How can a small protein cover a site where oily and aromatic side chains lie among charges and exposed backbone? It has to bury the nonpolar surface without leaving the polar groups short of partners. That is the problem posed by the molybdopterin synthase catalytic subunit from Campylobacterales, here the target of a 78-residue minibinder. All structures and changes in binding described below come from computation, not experiment.

The target sequence is: MLKIIQGALDTRELLKAYQEEACAKNFGAFCVFVGIVRKEDNIQGLSFDIYEALLKTWFEKWHHKAKDLGVVLKMAHSLGDVLIGQSSFLCVSMGKNRKNALELYENFIEDFKHNAPIWKYDLIHNKRIYAKERSHPLKGSGLLA

The starting binder, which is the first lead, is: MNLKDYEIDIRFSEKDGIKTGIIDAKDLKTGNSVRVTIKVDTKTGETTPKWEPNEDVKFTPDRVLLLTKLTKAVMMLL

Computed backbone of the complex, before any changes:
């Protein structure tokens, strides 16, 4: 399941719900990644825009791939402003055992960072400035491909 | 991703201190069109994207990648 949440995530509440699902499914492994907005020069935080229709399709690709392996992926991402110290991204990979839960974990996070239709802005004096330097280039994609 | 399945037009303009980039992308197999409009206020640097449509549209994985890449490229150029 993909959740888009206005503002900072409540990661404790989300993780509680996801772990309850893992237990109900009799899963033995639960891998977590949390994105936290770091202090950097001259920013109050980050802000995010999401092309929601595209993000849903992007996530469904991963959800389907995970299902074929007996893995359940969960993702939540913030829309709008997220201040320093708050969390903007949470994903969970859960499965029967450690091998299952870890199998897609790193590749999913890397694909999220580079290819998810989420745009990141520096939040400076309550204005959103596109974060060109923090936005990952499209590695190996080839704009001419 | 097969670019031959898409009709893509990208335009740039500037008026009254606002830089605008517009991407029109038509999926030639389905006839479905998307417009992405990105506006940058040159005085503040404030950037505003808009996607039409944004919801209730079913995309293929190839179109997700295409539109994501094109939007990122235009954002970098403005």
């Amino acid at each position: 399941m993909l959740k888009i949440i206005q503002g900072a995530l409540d990661t404790r509440e989300l993780l509680k719900a996801y772990q309850e699902e893992a237990c109900a499914k009799n899963f033995g492994a639960f891998c977590v990644f949390v994105g936290i907005v770091r202090k950097e020069d001259n920013i109050q935080g980050l802000s995010f825009d999401i092309y929601e229709a595209l993000l849903k399709t992007w996530f469904e690709k991963w959800h389907h791939k995970a299902k074929d392996l007996g893995v359940v992926l969960k993702m939540a991402h913030s829309l709008g402003d997220v201040l320093i110290g708050q969390s903007s991204f949470l994903c969970v990979s859960m499965g029967k055992n450690r091998k299952n839960a870890l199998e897609l974990y790193e590749n999913f996070i890397e694909d999220f960072k580079h290819n998810a239709p989420i745009w990141k802005y520096d939040l400076i004096h309550n204005k959103r400035i596109y974060a060109k330097e923090r936005s990952h280039p499209l590695k190996g994609s080839g704009l001419l491909a | 991703m097969n670019l031959k399945d898409y009709e893509i037009d990208i335009r740039f303009s500037e008026k009254d201190g606002i830089k605008t980039g517009i991407i029109d992308a038509k999926d030639l197999k389905t006839g479905n069109s998307v417009r992405v409009t990105i506006k940058v206020d040159t005085k503040t640097g404030e950037t505003t994207p808009k996607w039409e449509p944004n919801e209730d549209v079913k995309f293929t994985p190839d179109r997700v990648l295409l539109l994501t890449k094109l939007t990122k490229a235009v954002m970098m150029l403005l």

## Round 1

What does P53M + V64F do to the starting binder? It ranks worse and is dropped. The backbone of binder loop residue Pro53 hydrogen-bonds to target Tyr51, while Val64, in the binder's helix, rests against target Leu54 and Thr57. The mutant cannot be placed reliably. Phenylalanine may crowd the target helix, or losing proline may loosen the loop.

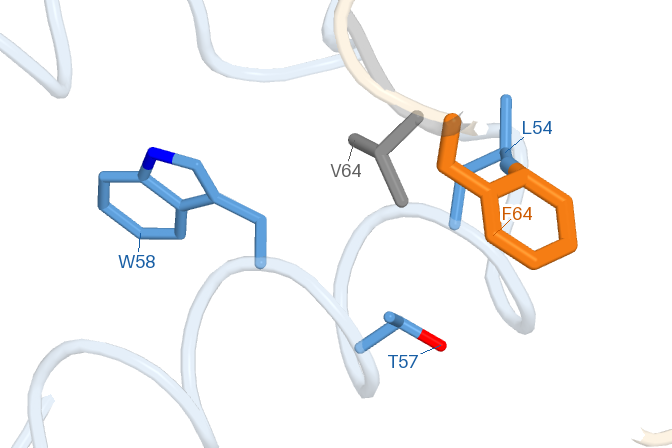
V64F near target Leu54, Thr57 and Trp58, with the old side chain gray, the new one orange and target residues blue. The close-ups each come from a single predicted structure, whose polar contacts are dashed; the text follows the consensus of the predictions, so the two can differ.

## Round 2

How does the helix respond to V64M + K72L? Predicted affinity decreases, so the starting design stays. Binder Lys72 lies against target Trp119 and hydrogen-bonds to the backbone of target His114, a bond that a leucine side chain cannot make. With no dependable model of the mutant complex, that loss cannot be separated from the lengthening of Val64.

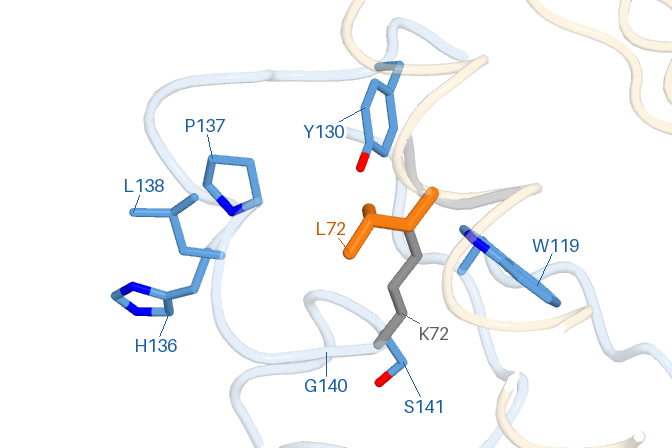
K72L beside target Trp119, Tyr130, His136 and Pro137.

## Round 3

What comes of P49Q + M75L? The pair is computed to be favorable and gives a new lead. In the binder's fourth strand, Pro49 touches target Asp49 and Tyr121; glutamine keeps the first contact, hydrogen-bonds to the tyrosine and reaches target Trp119. In the helix, Leu75 retains methionine's contacts with target Trp119 and Tyr130 but gives up Tyr121. An amide plausibly suits this partly polar patch, though neither mutation is tested alone.

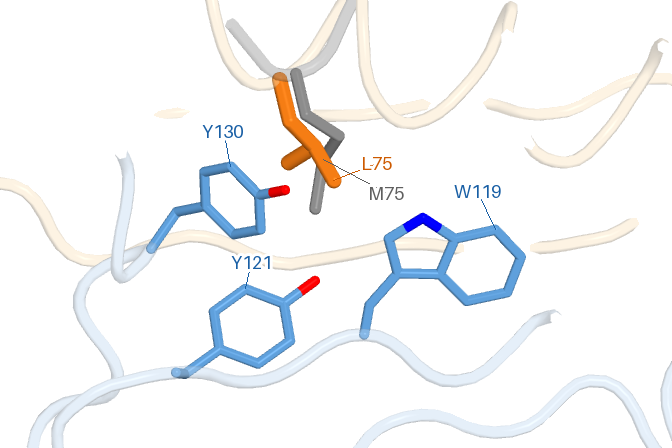
M75L among target Trp119, Tyr121 and Tyr130.

## Round 4

Where does F59L + P61L + M76K stand? It ranks worse than the current lead. Binder loop residue Phe59 spans target Tyr51, Ala53, Leu54 and Thr57, whereas leucine reaches only Ala53 and Leu54. Binder Lys76 keeps a backbone hydrogen bond to target Lys132 but loses methionine's contact with target Tyr130. These losses may outweigh the new contact between binder Leu61 and target Lys61.

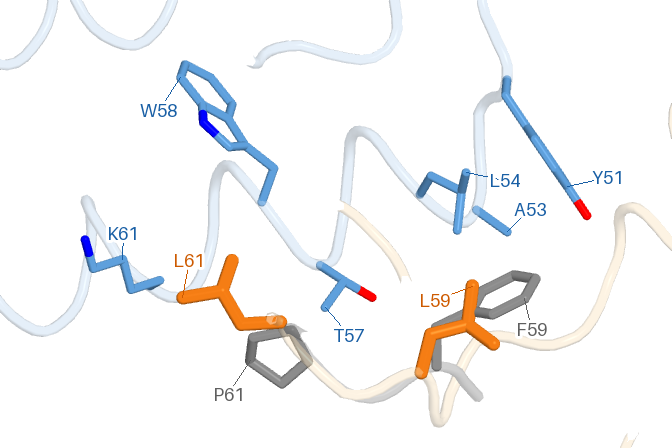
F59L + P61L facing target Tyr51, Ala53, Leu54, Thr57 and Lys61.

## Round 5

What about the two valines of F59V + L75V? Predicted affinity decreases sharply, and the pair is discarded. No trustworthy binding arrangement emerges. Valine is probably too short to replace binder Phe59 across the target's Tyr51 to Thr57 stretch, or binder Leu75 against target Trp119 and Tyr130.

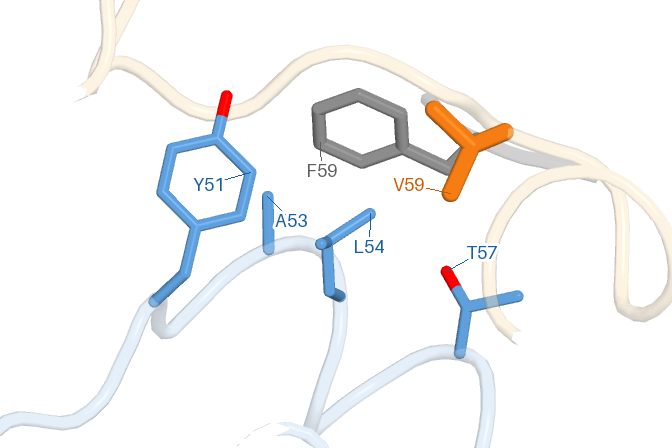
F59V near target Tyr51, Ala53, Leu54 and Thr57.

## Round 6

What is the effect of E46D, which removes one methylene group? The design ranks far better and becomes the current lead. Binder Glu46 forms a salt bridge with target Lys127. Aspartate still touches that lysine but instead hydrogen-bonds to the backbone of target Arg128, and neighboring binder Thr47 gains a bond to the same backbone. The shorter acid seems to tighten the pairing of the two strands, even though binder Thr44 and Leu65 lose their contacts with target Lys127 and Asn115, respectively.

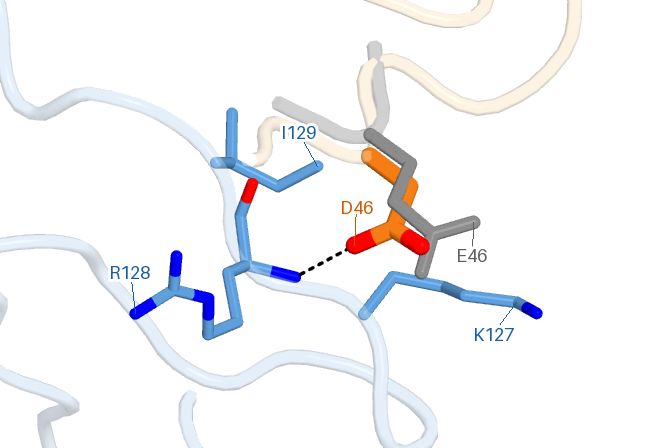
E46D alongside target Lys127, Arg128 and Ile129.

## Round 7

How does D46E + Q49V + V64A compare? It is computed to be strongly unfavorable, leaving the current lead in place. The binder shifts, and its side chains at 46 and 47 lose their hydrogen bonds to the target's Arg128 backbone. Binder Val49 cannot bond to target Tyr121, and Ala64 keeps target Leu54 but loses Thr57. Undoing the previous round probably accounts for part of the decline.

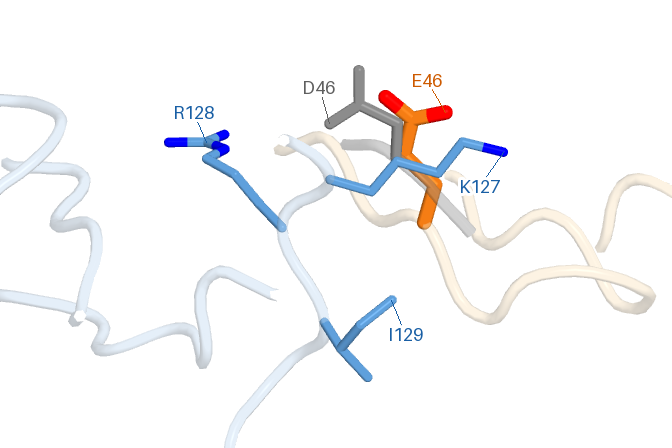
D46E next to target Lys127, Arg128 and Ile129.

## Round 8

What happens when T47V + T68L + T71M replaces three threonines? The result ranks far worse and is set aside. In the current lead, Thr47 bonds to target Arg128, Thr68 sits against target Pro117 and Trp119, and Thr71 meets the same tryptophan. The mutant's placement is too uncertain to read, but the missing hydroxyl at 47 and the added bulk on the helix are both possible causes.

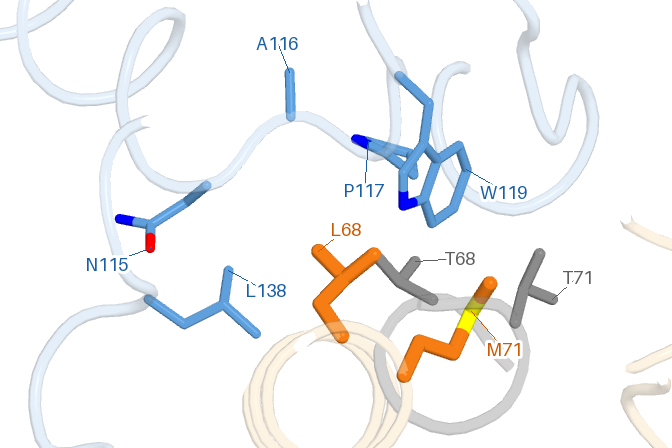
T68L + T71M near target Asn115, Pro117 and Trp119.

## Round 9

How does the binder fare with L65F + K72N? Its predicted affinity decreases, and neither mutation is kept. The binder docks differently: Leu65 only grazes target Asn115, but Phe65 lies among target Trp119, Tyr121 and Tyr130. Binder position 72 moves from the fringe of those rings to the fringe of target His114 and Asn115. The new phenylalanine may draw the helix away from its earlier fit.

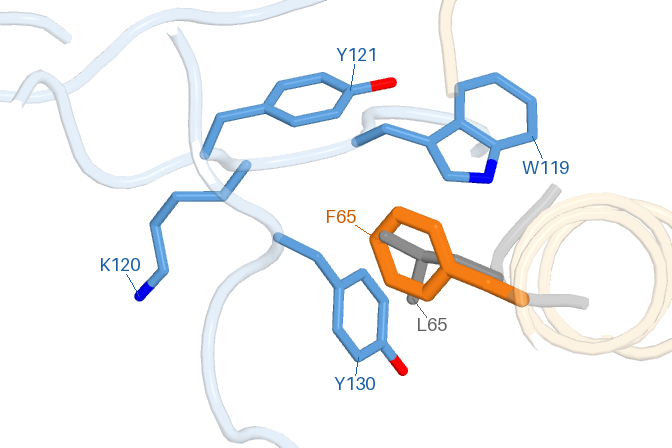
L65F by target Trp119, Tyr121 and Tyr130, with the old binder laid onto the new pose.

## Round 10

What follows from E55Q + T60S + V64I? The set ranks far worse, so the current lead stands. Again the binder sits differently. Its Glu55 backbone bond to target Tyr51 gives way to a Gln55 contact with target Gly142, and position 64 leaves target Leu54 and Thr57 for Leu143. Binder Ser60 lacks even threonine's light touch on target Thr57. Chemically mild mutations can together rearrange a modelled interface.

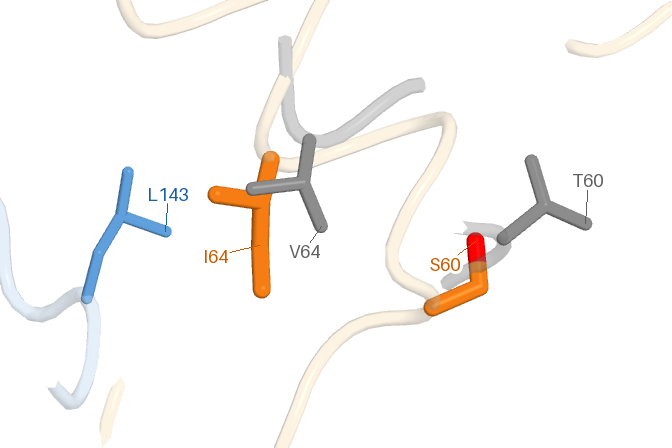
T60S + V64I with target Leu143, the old binder overlaid on the new pose.

## Round 11

What does T71Q do by itself? Predicted affinity decreases steeply, and threonine stays. Binder Thr71 rests on target Trp119, while Gln71, in a repositioned binder, only brushes target Leu138. A long polar amide appears to be a poor partner for the indole ring at this spot.

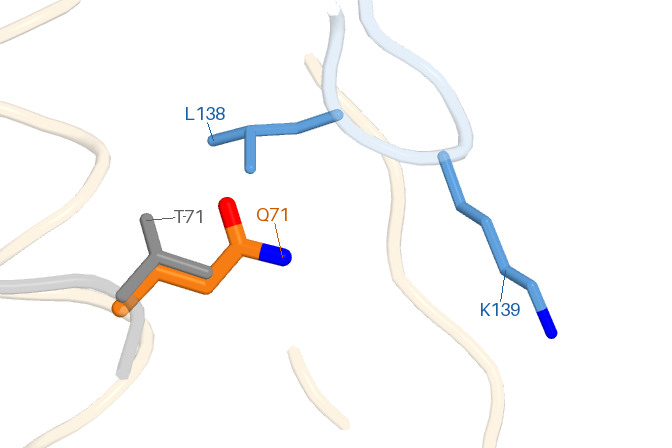
T71Q near target Leu138 and Lys139, with the old binder superimposed on the new pose.

## Round 12

Does D9N, in the binder's first strand, change the ranking? It ranks worse and is not retained. Neither residue makes lasting contact with the target, so local contacts do not explain the result. Elsewhere, binder Thr47 loses a bond to target Arg128 and binder Thr68 leaves target Trp119, while binder Lys72 picks up target Leu138.

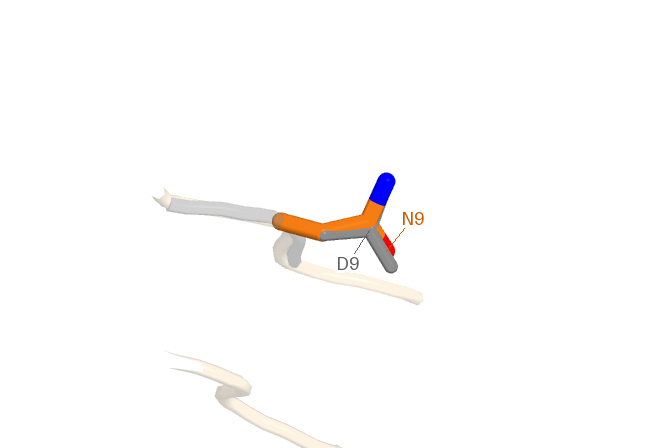
D9N, with the old binder laid onto the new pose and no target residue near enough to draw.

## Round 13

How does T71I + K72W turn out? It is computed to be favorable and is carried forward. Binder Ile71 keeps the contact with target Trp119, with a side chain branched like threonine's but wholly nonpolar. Where binder Lys72 only skims target Trp119 and Tyr130, tryptophan lies against target loop residues His136 and Pro137. Broader nonpolar burial may explain the gain despite some lost contacts along the binder's strand, but the credit belongs to the pair.

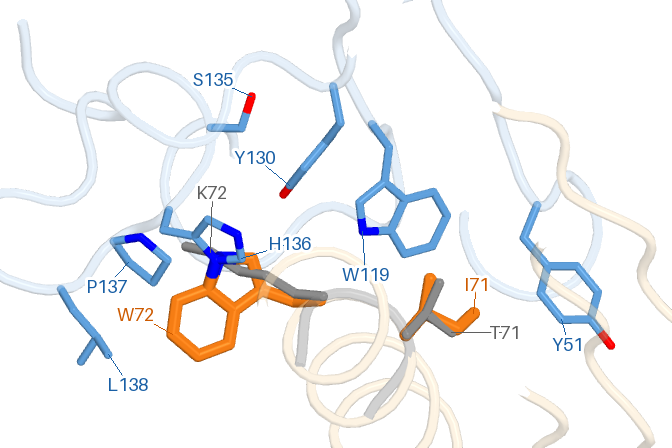
T71I + K72W among target Trp119, Tyr130, His136 and Pro137.

## Round 14

What does P61E + R63F + L78V bring? Predicted affinity increases, making this the current lead. Binder position 61 trades proline's contact with target Thr57 for glutamate's with target Lys61, where opposite charges may help. Binder position 63 has no stable target contact before or after, and 78 stays at the edge of target Lys132. The benefit could also be indirect, since binder Asp56 gains a salt bridge with target Lys56, and binder Gln49 and Leu65 regain target Trp119 and Asn115, respectively.

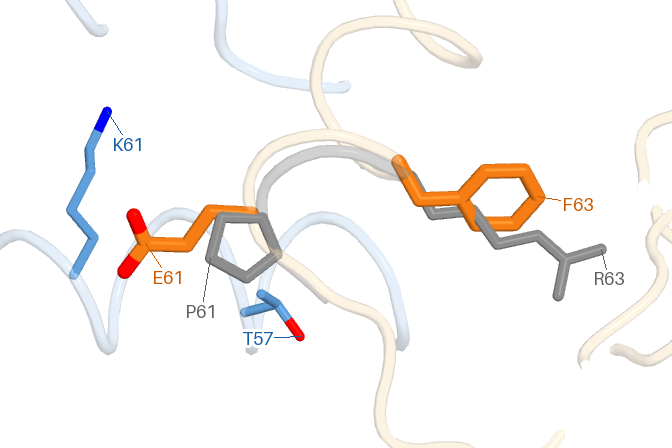
P61E + R63F with target Thr57 and Lys61.

## Round 15

Where does G45W + E61Q leave the design? It ranks far worse, and both mutations are dropped. Binder Gly45 lies just within reach of target Arg128 and Ile129, so tryptophan might obstruct the strand pairing. Binder Gln61 also removes the charge facing target Lys61. Both ideas remain tentative, because the mutant complex has no reliable structure.

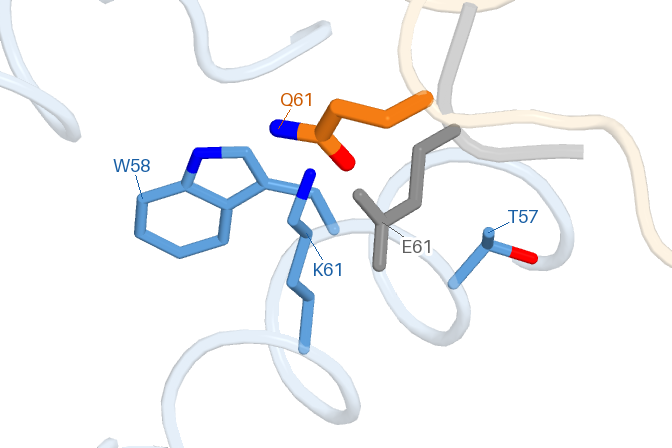
E61Q near target Thr57, Trp58 and Lys61.

## Round 16

What results from N54W + V64A? The pair is computed to be unfavorable, and the current lead is unchanged. Binder Trp54, like asparagine, hardly reaches target Tyr51, while binder Ala64 keeps target Thr57 but loses Leu54. The salt bridge from binder Asp56 to target Lys56 also disappears, and renewed contact between binder Phe59 and target Tyr51 apparently does not compensate.

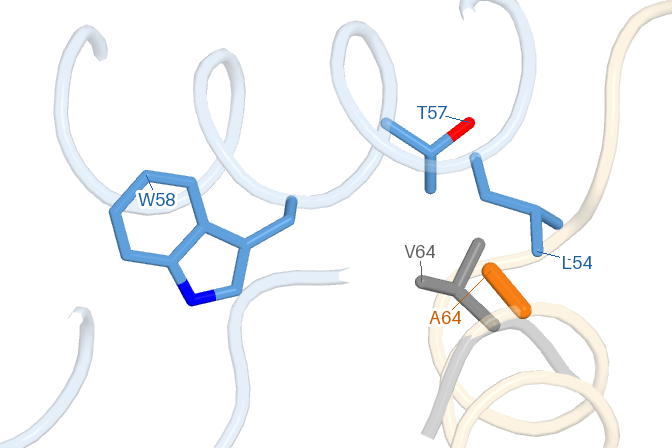
V64A beside target Leu54, Thr57 and Trp58.

## What the target wants

Which design is best overall? The lead from round 14, which ranks far better than the start and has a confidently predicted interface. It carries E46D + P49Q + P61E + R63F + T71I + K72W + M75L + L78V.

Its sequence is: MNLKDYEIDIRFSEKDGIKTGIIDAKDLKTGNSVRVTIKVDTKTGDTTQKWEPNEDVKFTEDFVLLLTKLIWAVLMLV

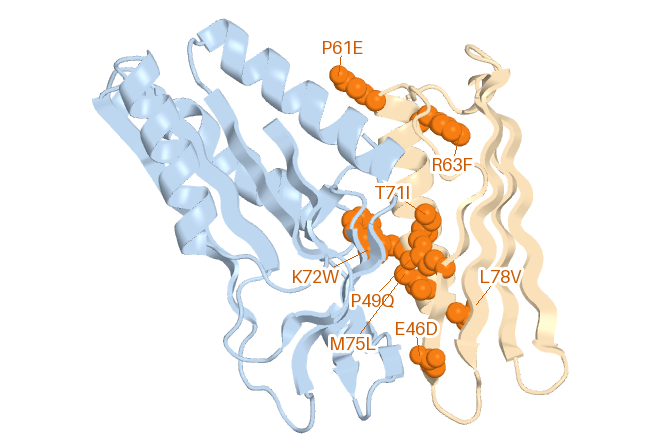
The whole final complex, with the target pale blue, the binder pale orange and side chains that differ from the start as orange spheres.

Along the binder's strand, the predictions favor polar groups of fitting length. The clearest case is aspartate rather than glutamate at 46, which joins Thr47 in bonding to target Arg128. Binder Gln49 adds a hydrogen bond to target Tyr121, and binder Trp51 covers target Asp49 through Tyr51.

On the helix, they favor largely nonpolar cover for target Trp119, supplied by binder Thr68, Ile71, Trp72 and Leu75, with Trp72 extending to target His136 and Pro137. Around target Leu54 and Thr57, they favor keeping the binder's aromatic Phe59 and compact Val64, flanked by acids at 56 and 61 that face target lysines. Most of these preferences rest on grouped mutations.

The predictions argue against glutamine at binder position 71 and asparagine at 9. Less certainly, they disfavor bulk at 45, smaller side chains at 59 and any resizing of Val64.